Mutating a minibinder against a DUF4402 domain-containing protein

The target is a DUF4402 domain-containing protein from Bacteriovoracales.

Target sequence: MKVLILLLISISSYSKPIKVTQVQDLEFGILVQGDSSKIIPPNSNNPNSAVFDVTGDKNTSYSILLPTQMSISLNGSGSNPIIINNFKSVPAAGANGLLDKKGRQTIGIGATLTSINVTQPPGNYFGTFTVDVIY

Starting binder sequence: MSEKELRELLLKQLEKNYKEARKKEGLDPNEPIPPYIVNEKQVNKAIDALLEQGIITEEDYEILKKKYKETFAKKDELNQ

Here is the predicted structure of the unmutated complex.
Amino acid sequence: MKVLILLLISISSYSKPIKVTQVQDLEFGILVQGDSSKIIPPNSNNPNSAVFDVTGDKNTSYSILLPTQMSISLNGSGSNPIIINNFKSVPAAGANGLLDKKGRQTIGIGATLTSINVTQPPGNYFGTFTVDVIY
Amino acid sequence: MSEKELRELLLKQLEKNYKEARKKEGLDPNEPIPPYIVNEKQVNKAIDALLEQGIITEEDYEILKKKYKETFAKKDELNQ
Repeated sequence: MKVLILLLISISSYSKPIKVTQVQDLEFGILVQGDSSKIIPPNSNNPNSAVFDVTGDKNTSYSILLPTQMSISLNGSGSNPIIINNFKSVPAAGANGLLDKKGRQTIGIGATLTSINVTQPPGNYFGTFTVDVIY
Repeated sequence: MSEKELRELLLKQLEKNYKEARKKEGLDPNEPIPPYIVNEKQVNKAIDALLEQGIITEEDYEILKKKYKETFAKKDELNQ
């Protein structure tokens, strides 16, 4: 009755779960009715870019998954949506993540806010997007 | 001054006005600014403030006023 214990030990190779924690919001800031599109570059040192910290197994590769688009809406209501697209990250999306010797990496994320109609209602606009990381 | 530089000054003034309004309402002016859309009245107030503070010249003031008057003219035509 000890053979099963040896198999469990040889199969039980533990890896640290990969997780992502938001550090900084994507900030488009003050916008004017009628503005053309606005681009935020994917740079973790840019105060306007989104920043995420990734933790997991040291020296291990992972994939970064970005949305194709999202929307922001007046008071988060779903009304009067403005589209955000062209999400980009550093390191680039896809299998370009690499955790360092301490099992860490920082991702900078940028995107494009599409143009704003001259009739777009003024006020606060809210929306959310997700960043997924997988081994 | 270039139009790009004038726009940057305008956006900075609009941010200042937003933070002042938040402080006046008892809110934290240092919270991250969500995407916030301003209208023609708020833009004109900010342009006037840039001139009053001596940040822009009368020539630059007229450039900004003309630019945003053209941007907003569509609304005025719809109301006639």

All structures and binding outcomes here are computed predictions, with no affinity measurements behind them.

Trial 1 is p.Glu40Tyr, in the binder's second helix, where the glutamate only grazes target Gln33. The calculation disfavors it. Tyrosine makes the same marginal contact, so the ring adds nothing at the interface, and the contacts do not explain the decline.

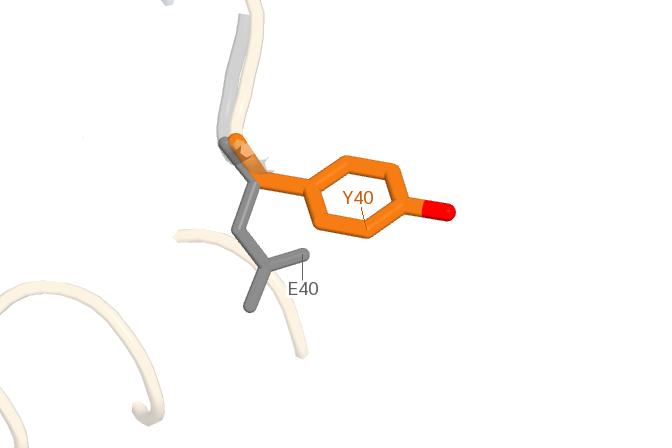
Close-up of p.Glu40Tyr, with the old side chain gray and the new one orange; target residues, blue when shown, are too distant to appear. These views use one predicted model apiece and draw its polar contacts as dashes; the discussion ignores those that don't recur across predictions.

Trial 2, p.Lys74Arg, changes a third-helix lysine that just reaches target Val118. The calculation is indifferent, and the starting design stays. Arginine rests against Val118 and hydrogen-bonds to the backbone of target Gly34. The cost of ordering a long, flexible side chain may offset these added contacts.

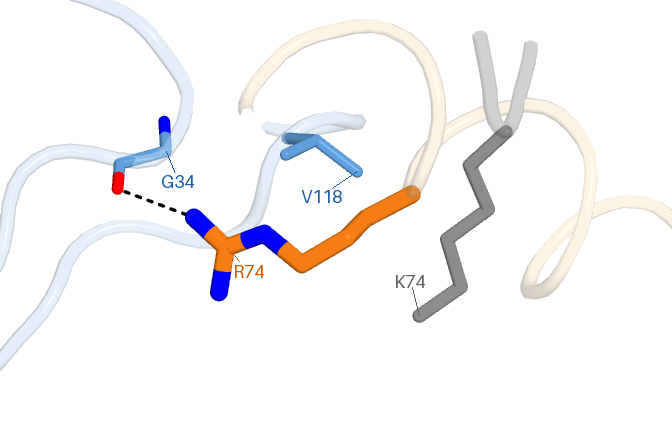
The p.Lys74Arg site with target Gly34 and Val118.

Trial 3 is p.Gln42Phe, at a second-helix glutamine that brushes target Pro122. This mutation is disfavored. Phenylalanine finds no lasting contact with the target, so it probably leaves a hydrophobic ring exposed where a polar group was comfortable.

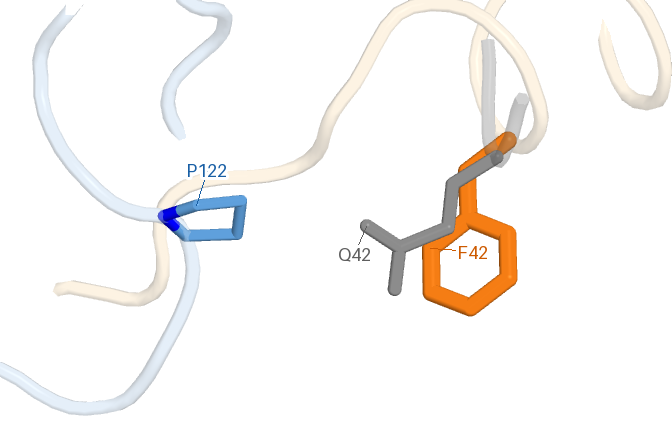
The p.Gln42Phe site with target Pro122.

Trial 4, p.Glu40Asp, shortens the glutamate that grazes target Gln33. The calculation favors it, and Asp40 is carried forward in the best design so far. Aspartate is just as marginal against Gln33, but binder Phe72 now packs against target Val32. The benefit may be indirect: aspartate often stabilizes the beginning of a helix, and here it could help position the binder's helices against the target.

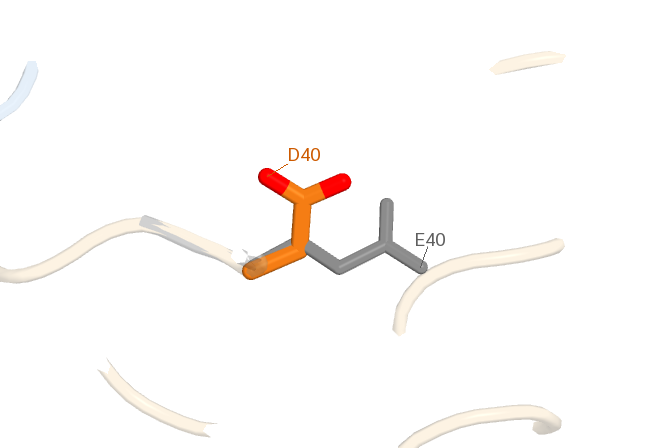
The p.Glu40Asp site, with no target residue near enough to draw.

Trial 5 is p.Tyr36Arg, in the binder's strand. The tyrosine pairs its backbone with target Gly29 and Leu31 and lies against Ile30, Gly123 and Asn124. The result is about level with the best design so far, and Tyr36 stays. Arginine keeps the backbone bonds and replaces the packing with a hydrogen bond to target Asn124. Binder Tyr18 switches from target Ile30 to Asn124, amid other nearby rearrangements, and the gains and losses seem to cancel.

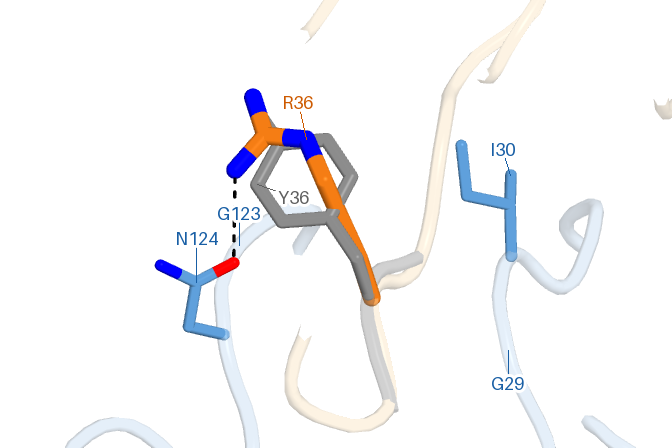
The p.Tyr36Arg site with target Gly29, Ile30, Gly123 and Asn124.

Trial 6, p.Ile37Thr, alters the next strand residue, which sits among target Leu31, Gln33, Ile116, Gln120, Pro122 and Tyr125 and shares a backbone hydrogen bond with Gly123. It is strongly disfavored. The binder can no longer be placed reliably on the target, so no new contacts can be assigned. Threonine is branched like isoleucine but smaller and polar, and it probably underfills this largely hydrophobic pocket while burying a hydroxyl.

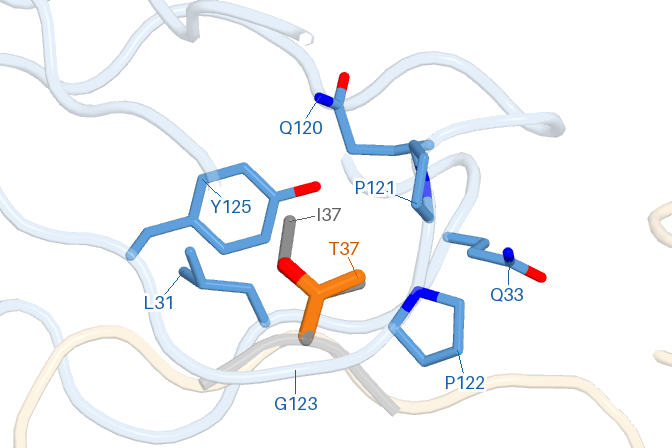
The p.Ile37Thr site with target residues including Leu31, Gln33, Pro122 and Tyr125.

Trial 7 is p.Tyr68His, at a third-helix tyrosine that leans on target Val32. The calculation disfavors it by a wide margin. Histidine holds no stable target contact, binder Phe72 comes off Val32, and binder Ile37 and Val38 lose their contacts with target Gln33. The smaller, more polar ring likely covers the valine poorly, loosening the neighboring strand too.

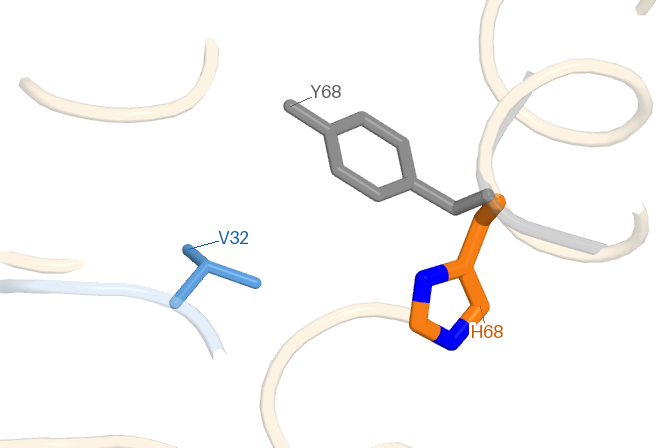
The p.Tyr68His site with target Val32.

Trial 8, p.Asp40Gly, removes the side chain of the aspartate lying at the edge of target Gln33. This is heavily disfavored. Glycine has no persistent target contact, and packing is lost between binder Ile37 and target Gln33 and between binder Phe72 and target Val32. Its flexibility may unsettle the start of the second helix. With aspartate ahead of glutamate, tyrosine and glycine, this position appears to matter through local structure.

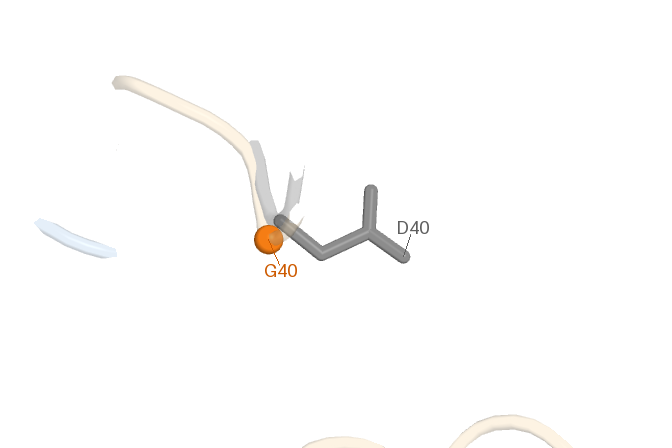
The p.Asp40Gly site, with no target residue within drawing range.

Trial 9 is p.Pro35Ala, at the start of the binder's strand. Proline touches target Ile72 and Tyr125 and pairs its backbone with the latter. The mutation is favored, and Ala35 joins Asp40 in the best design so far. Alanine keeps only the backbone pairing, and binder Ile37 loses contact with target Leu31 and Gln120. However, binder Ile33 gains a backbone bond to target Gly29, binder Pro32 meets target Glu27, and binder Glu15 reaches target Ile30. Removing proline's ring plausibly lets the preceding loop settle along the target.

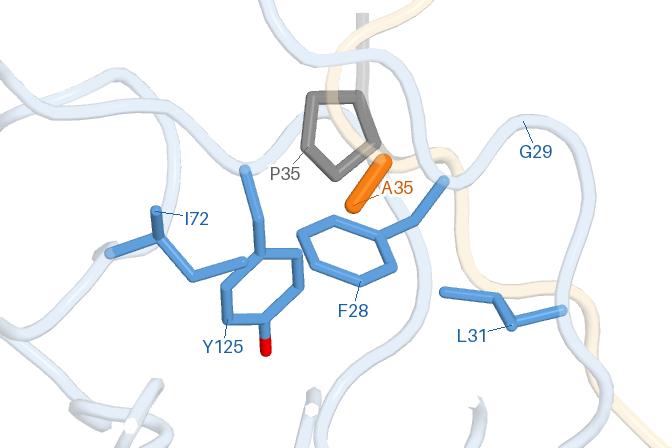
The p.Pro35Ala site with target Phe28, Gly29, Leu31, Ile72 and Tyr125.

Trial 10, p.Leu14Glu, replaces a first-helix leucine that contacts target Ile30. The calculation shows no real preference, so leucine remains. Glutamate also rests on Ile30, perhaps using its methylene groups while its charge stays in solvent.

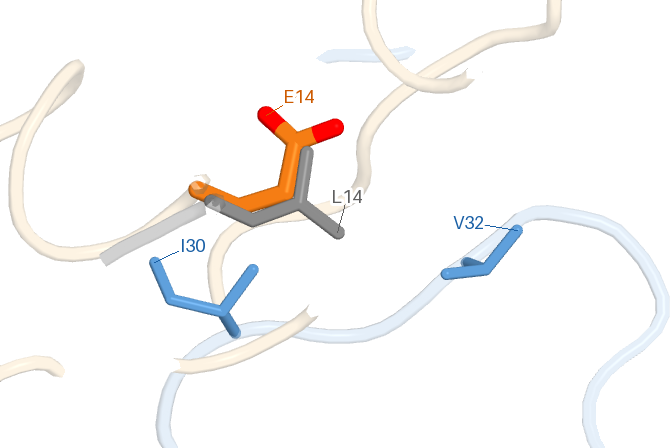
The p.Leu14Glu site with target Ile30 and Val32.

Trial 11 is p.Lys75Tyr, where the third-helix lysine lies against target Val118. It comes out disfavored. Tyrosine touches both Val118 and Thr119 of the target, and binder Ile37 regains target Gln120. The added contacts leave the poorer result unexplained.

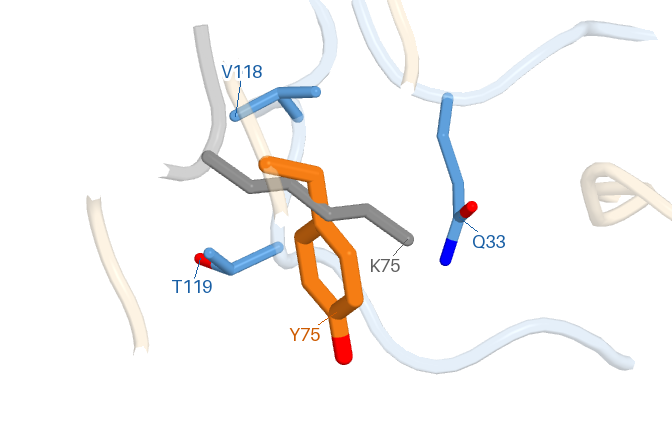
The p.Lys75Tyr site with target Gln33, Val118 and Thr119.

Trial 12, p.Ile33Met, is in the loop before the binder's strand. The isoleucine hydrogen-bonds through its backbone to target Glu27 and Gly29 and nestles against Gly29 and Ile30. The calculation disfavors the swap. Methionine retains only the Ile30 contact, which binder Tyr18 loses. Isoleucine's branched shape may hold the loop in register in a way a flexible chain cannot.

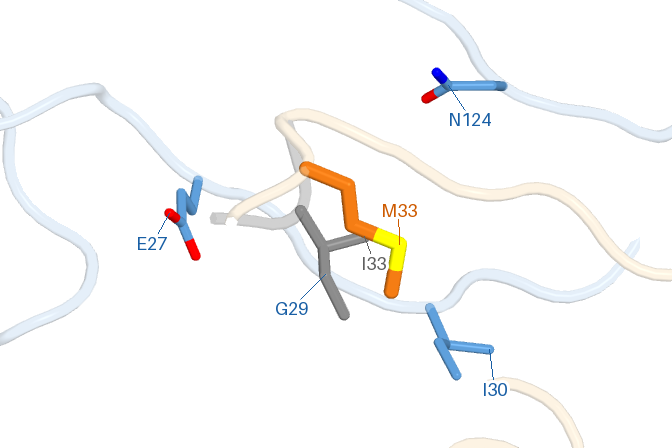
The p.Ile33Met site with target Glu27, Gly29, Ile30 and Asn124.

Trial 13 is p.Pro32Asp, at the loop proline that sits against target Glu27. The change is disfavored. Aspartate still touches Glu27, but its negative charge is now close to both that residue and target Asp25, and binder Glu15 loses target Ile30. Repulsion is the likely cause, possibly compounded by a less rigid loop.

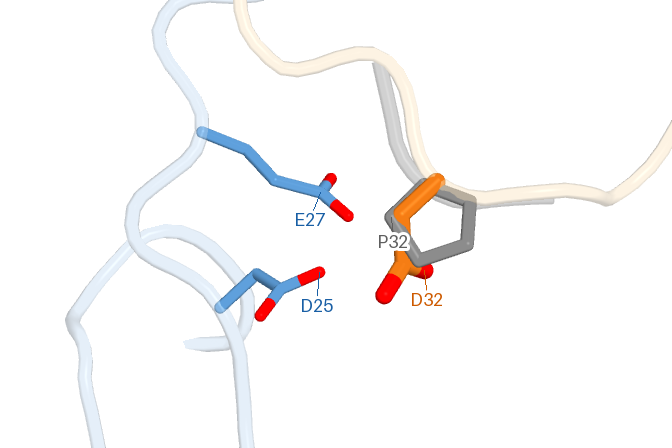
The p.Pro32Asp site with target Asp25 and Glu27.

Trial 14, p.Arg7Tyr, replaces the first-helix arginine that forms a salt bridge with target Asp35. It is neither favored nor disfavored, and Arg7 is kept. Tyrosine hydrogen-bonds to Asp35 and lies against it, while binder Phe72 loses target Val32. A neutral donor can apparently stand in for the charge pair.

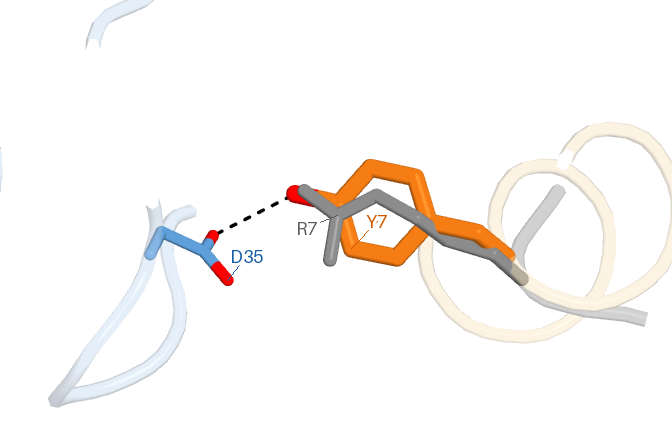
The p.Arg7Tyr site with target Asp35.

Trial 15 is p.Ile33Arg, again at the isoleucine that contacts target Glu27, Gly29 and Ile30. Arginine is disfavored by the calculation. It only skims those residues and target Asn124, forms no salt bridge, and binder Pro32 comes away from Glu27. As with methionine, a long, flexible side chain seems unable to keep the loop's backbone bonds in place.

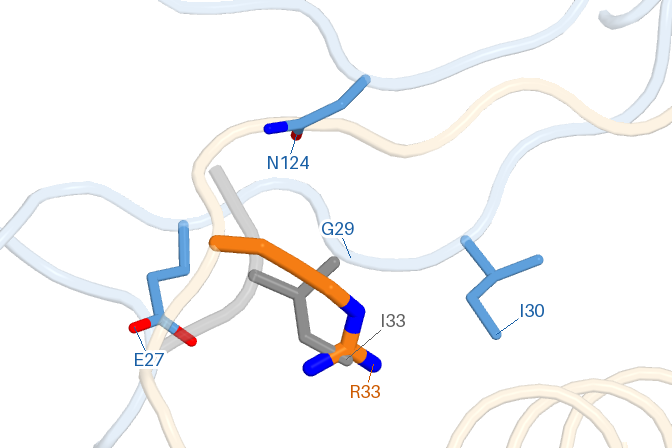
The p.Ile33Arg site with target Glu27, Gly29, Ile30 and Asn124.

Trial 16, p.Tyr36Ile, returns to the strand tyrosine that pairs with target Gly29 and Leu31 and covers Ile30, Gly123 and Asn124. The calculation disfavors it. Isoleucine keeps all of these except Gly123. Binder Ile37 gains target Leu31 and Ile82, but binder Glu15 and Ile33 both lose target Ile30. Since arginine is tolerated here, the position may need reach or a polar tip more than an aromatic ring.

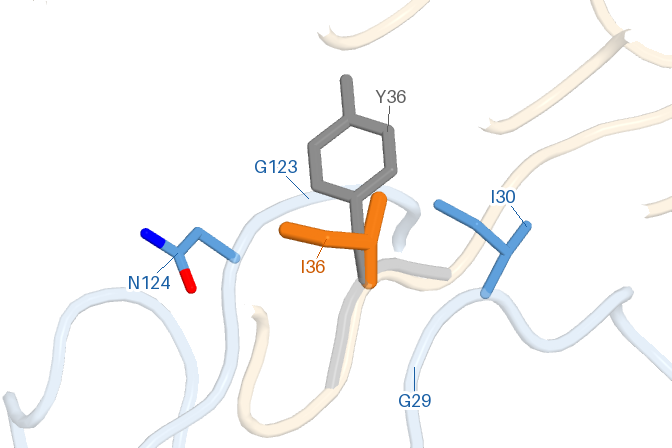
The p.Tyr36Ile site with target Gly29, Ile30, Gly123 and Asn124.

Trial 17 is p.Pro34His. This loop proline makes backbone hydrogen bonds with target Phe28 and Gly29 and rests on Phe126. The prediction hardly moves, and proline stays. Histidine keeps the Phe28 and Phe126 contacts and adds packing and a hydrogen bond with target Asp25, which may just compensate for the missing Gly29 bond.

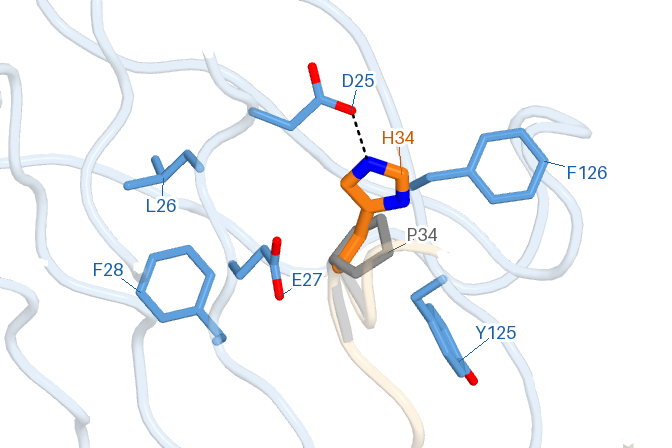
The p.Pro34His site with target residues including Asp25, Phe28 and Phe126.

Trial 18, p.Pro34Met, changes the same proline beside target Phe28, Gly29 and Phe126. The calculation rates the two about equal, and the mutation is not kept. Methionine preserves those contacts and extends to target Met70 and Ile72. Meanwhile, binder Ile33 loses its bond to target Glu27, and both it and binder Glu15 lose target Ile30, which probably offsets the new hydrophobic packing.

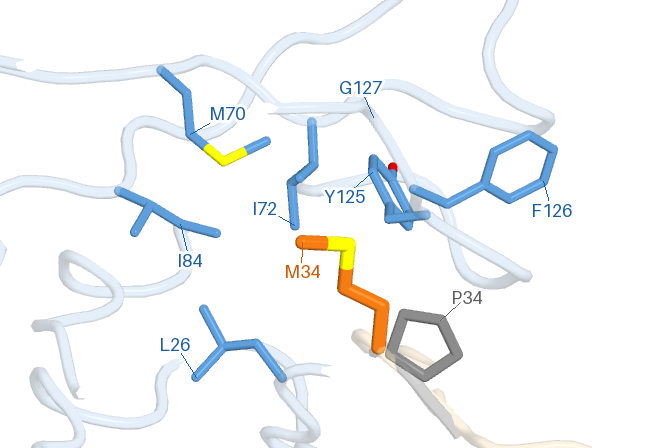
The p.Pro34Met site with target residues including Met70, Ile72 and Phe126.

The best design overall is p.Pro35Ala/p.Glu40Asp. The calculation strongly favors it over the starting binder, and its interface is predicted with confidence.

Final binder sequence: MSEKELRELLLKQLEKNYKEARKKEGLDPNEPIPAYIVNDKQVNKAIDALLEQGIITEEDYEILKKKYKETFAKKDELNQ

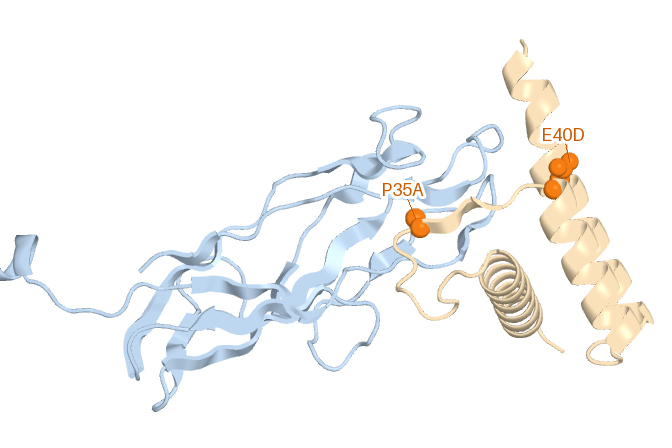
The final complex, with the target pale blue, the binder pale orange, and the side chains from p.Pro35Ala/p.Glu40Asp as orange spheres.

Against this target, the predictions favor a short binder strand, residues 35 to 38, whose backbone pairs with target Gly29, Leu31 and Gln33 on one side and Gly123 and Tyr125 on the other. Within it, they favor alanine over proline at 35, a long side chain with a polar end such as tyrosine or arginine at 36, and hydrophobic isoleucine at 37 to fill the pocket by target Ile116, Pro122 and Tyr125. Around the strand, binder Ile33 appears to hold the loop against target Gly29 and Ile30, the large ring of binder Tyr68 covers target Val32, and aspartate is the preferred residue tried at binder position 40 despite scarcely meeting the target.

Binder positions 7, 14, 34 and 74 accept the replacements tried without predicted gain. The predictions weigh most heavily against smaller, more polar residues at 37 and 68 and against glycine at 40. They also disfavor long, flexible chains at 33, isoleucine at 36, a negative charge at 32 beside target Asp25 and Glu27, and the aromatic replacements tried at binder positions 40, 42 and 75. Extra side-chain contacts alone bring no predicted improvement here, while both favored mutations shrink a side chain and seem to help the rest of the binder settle onto the target.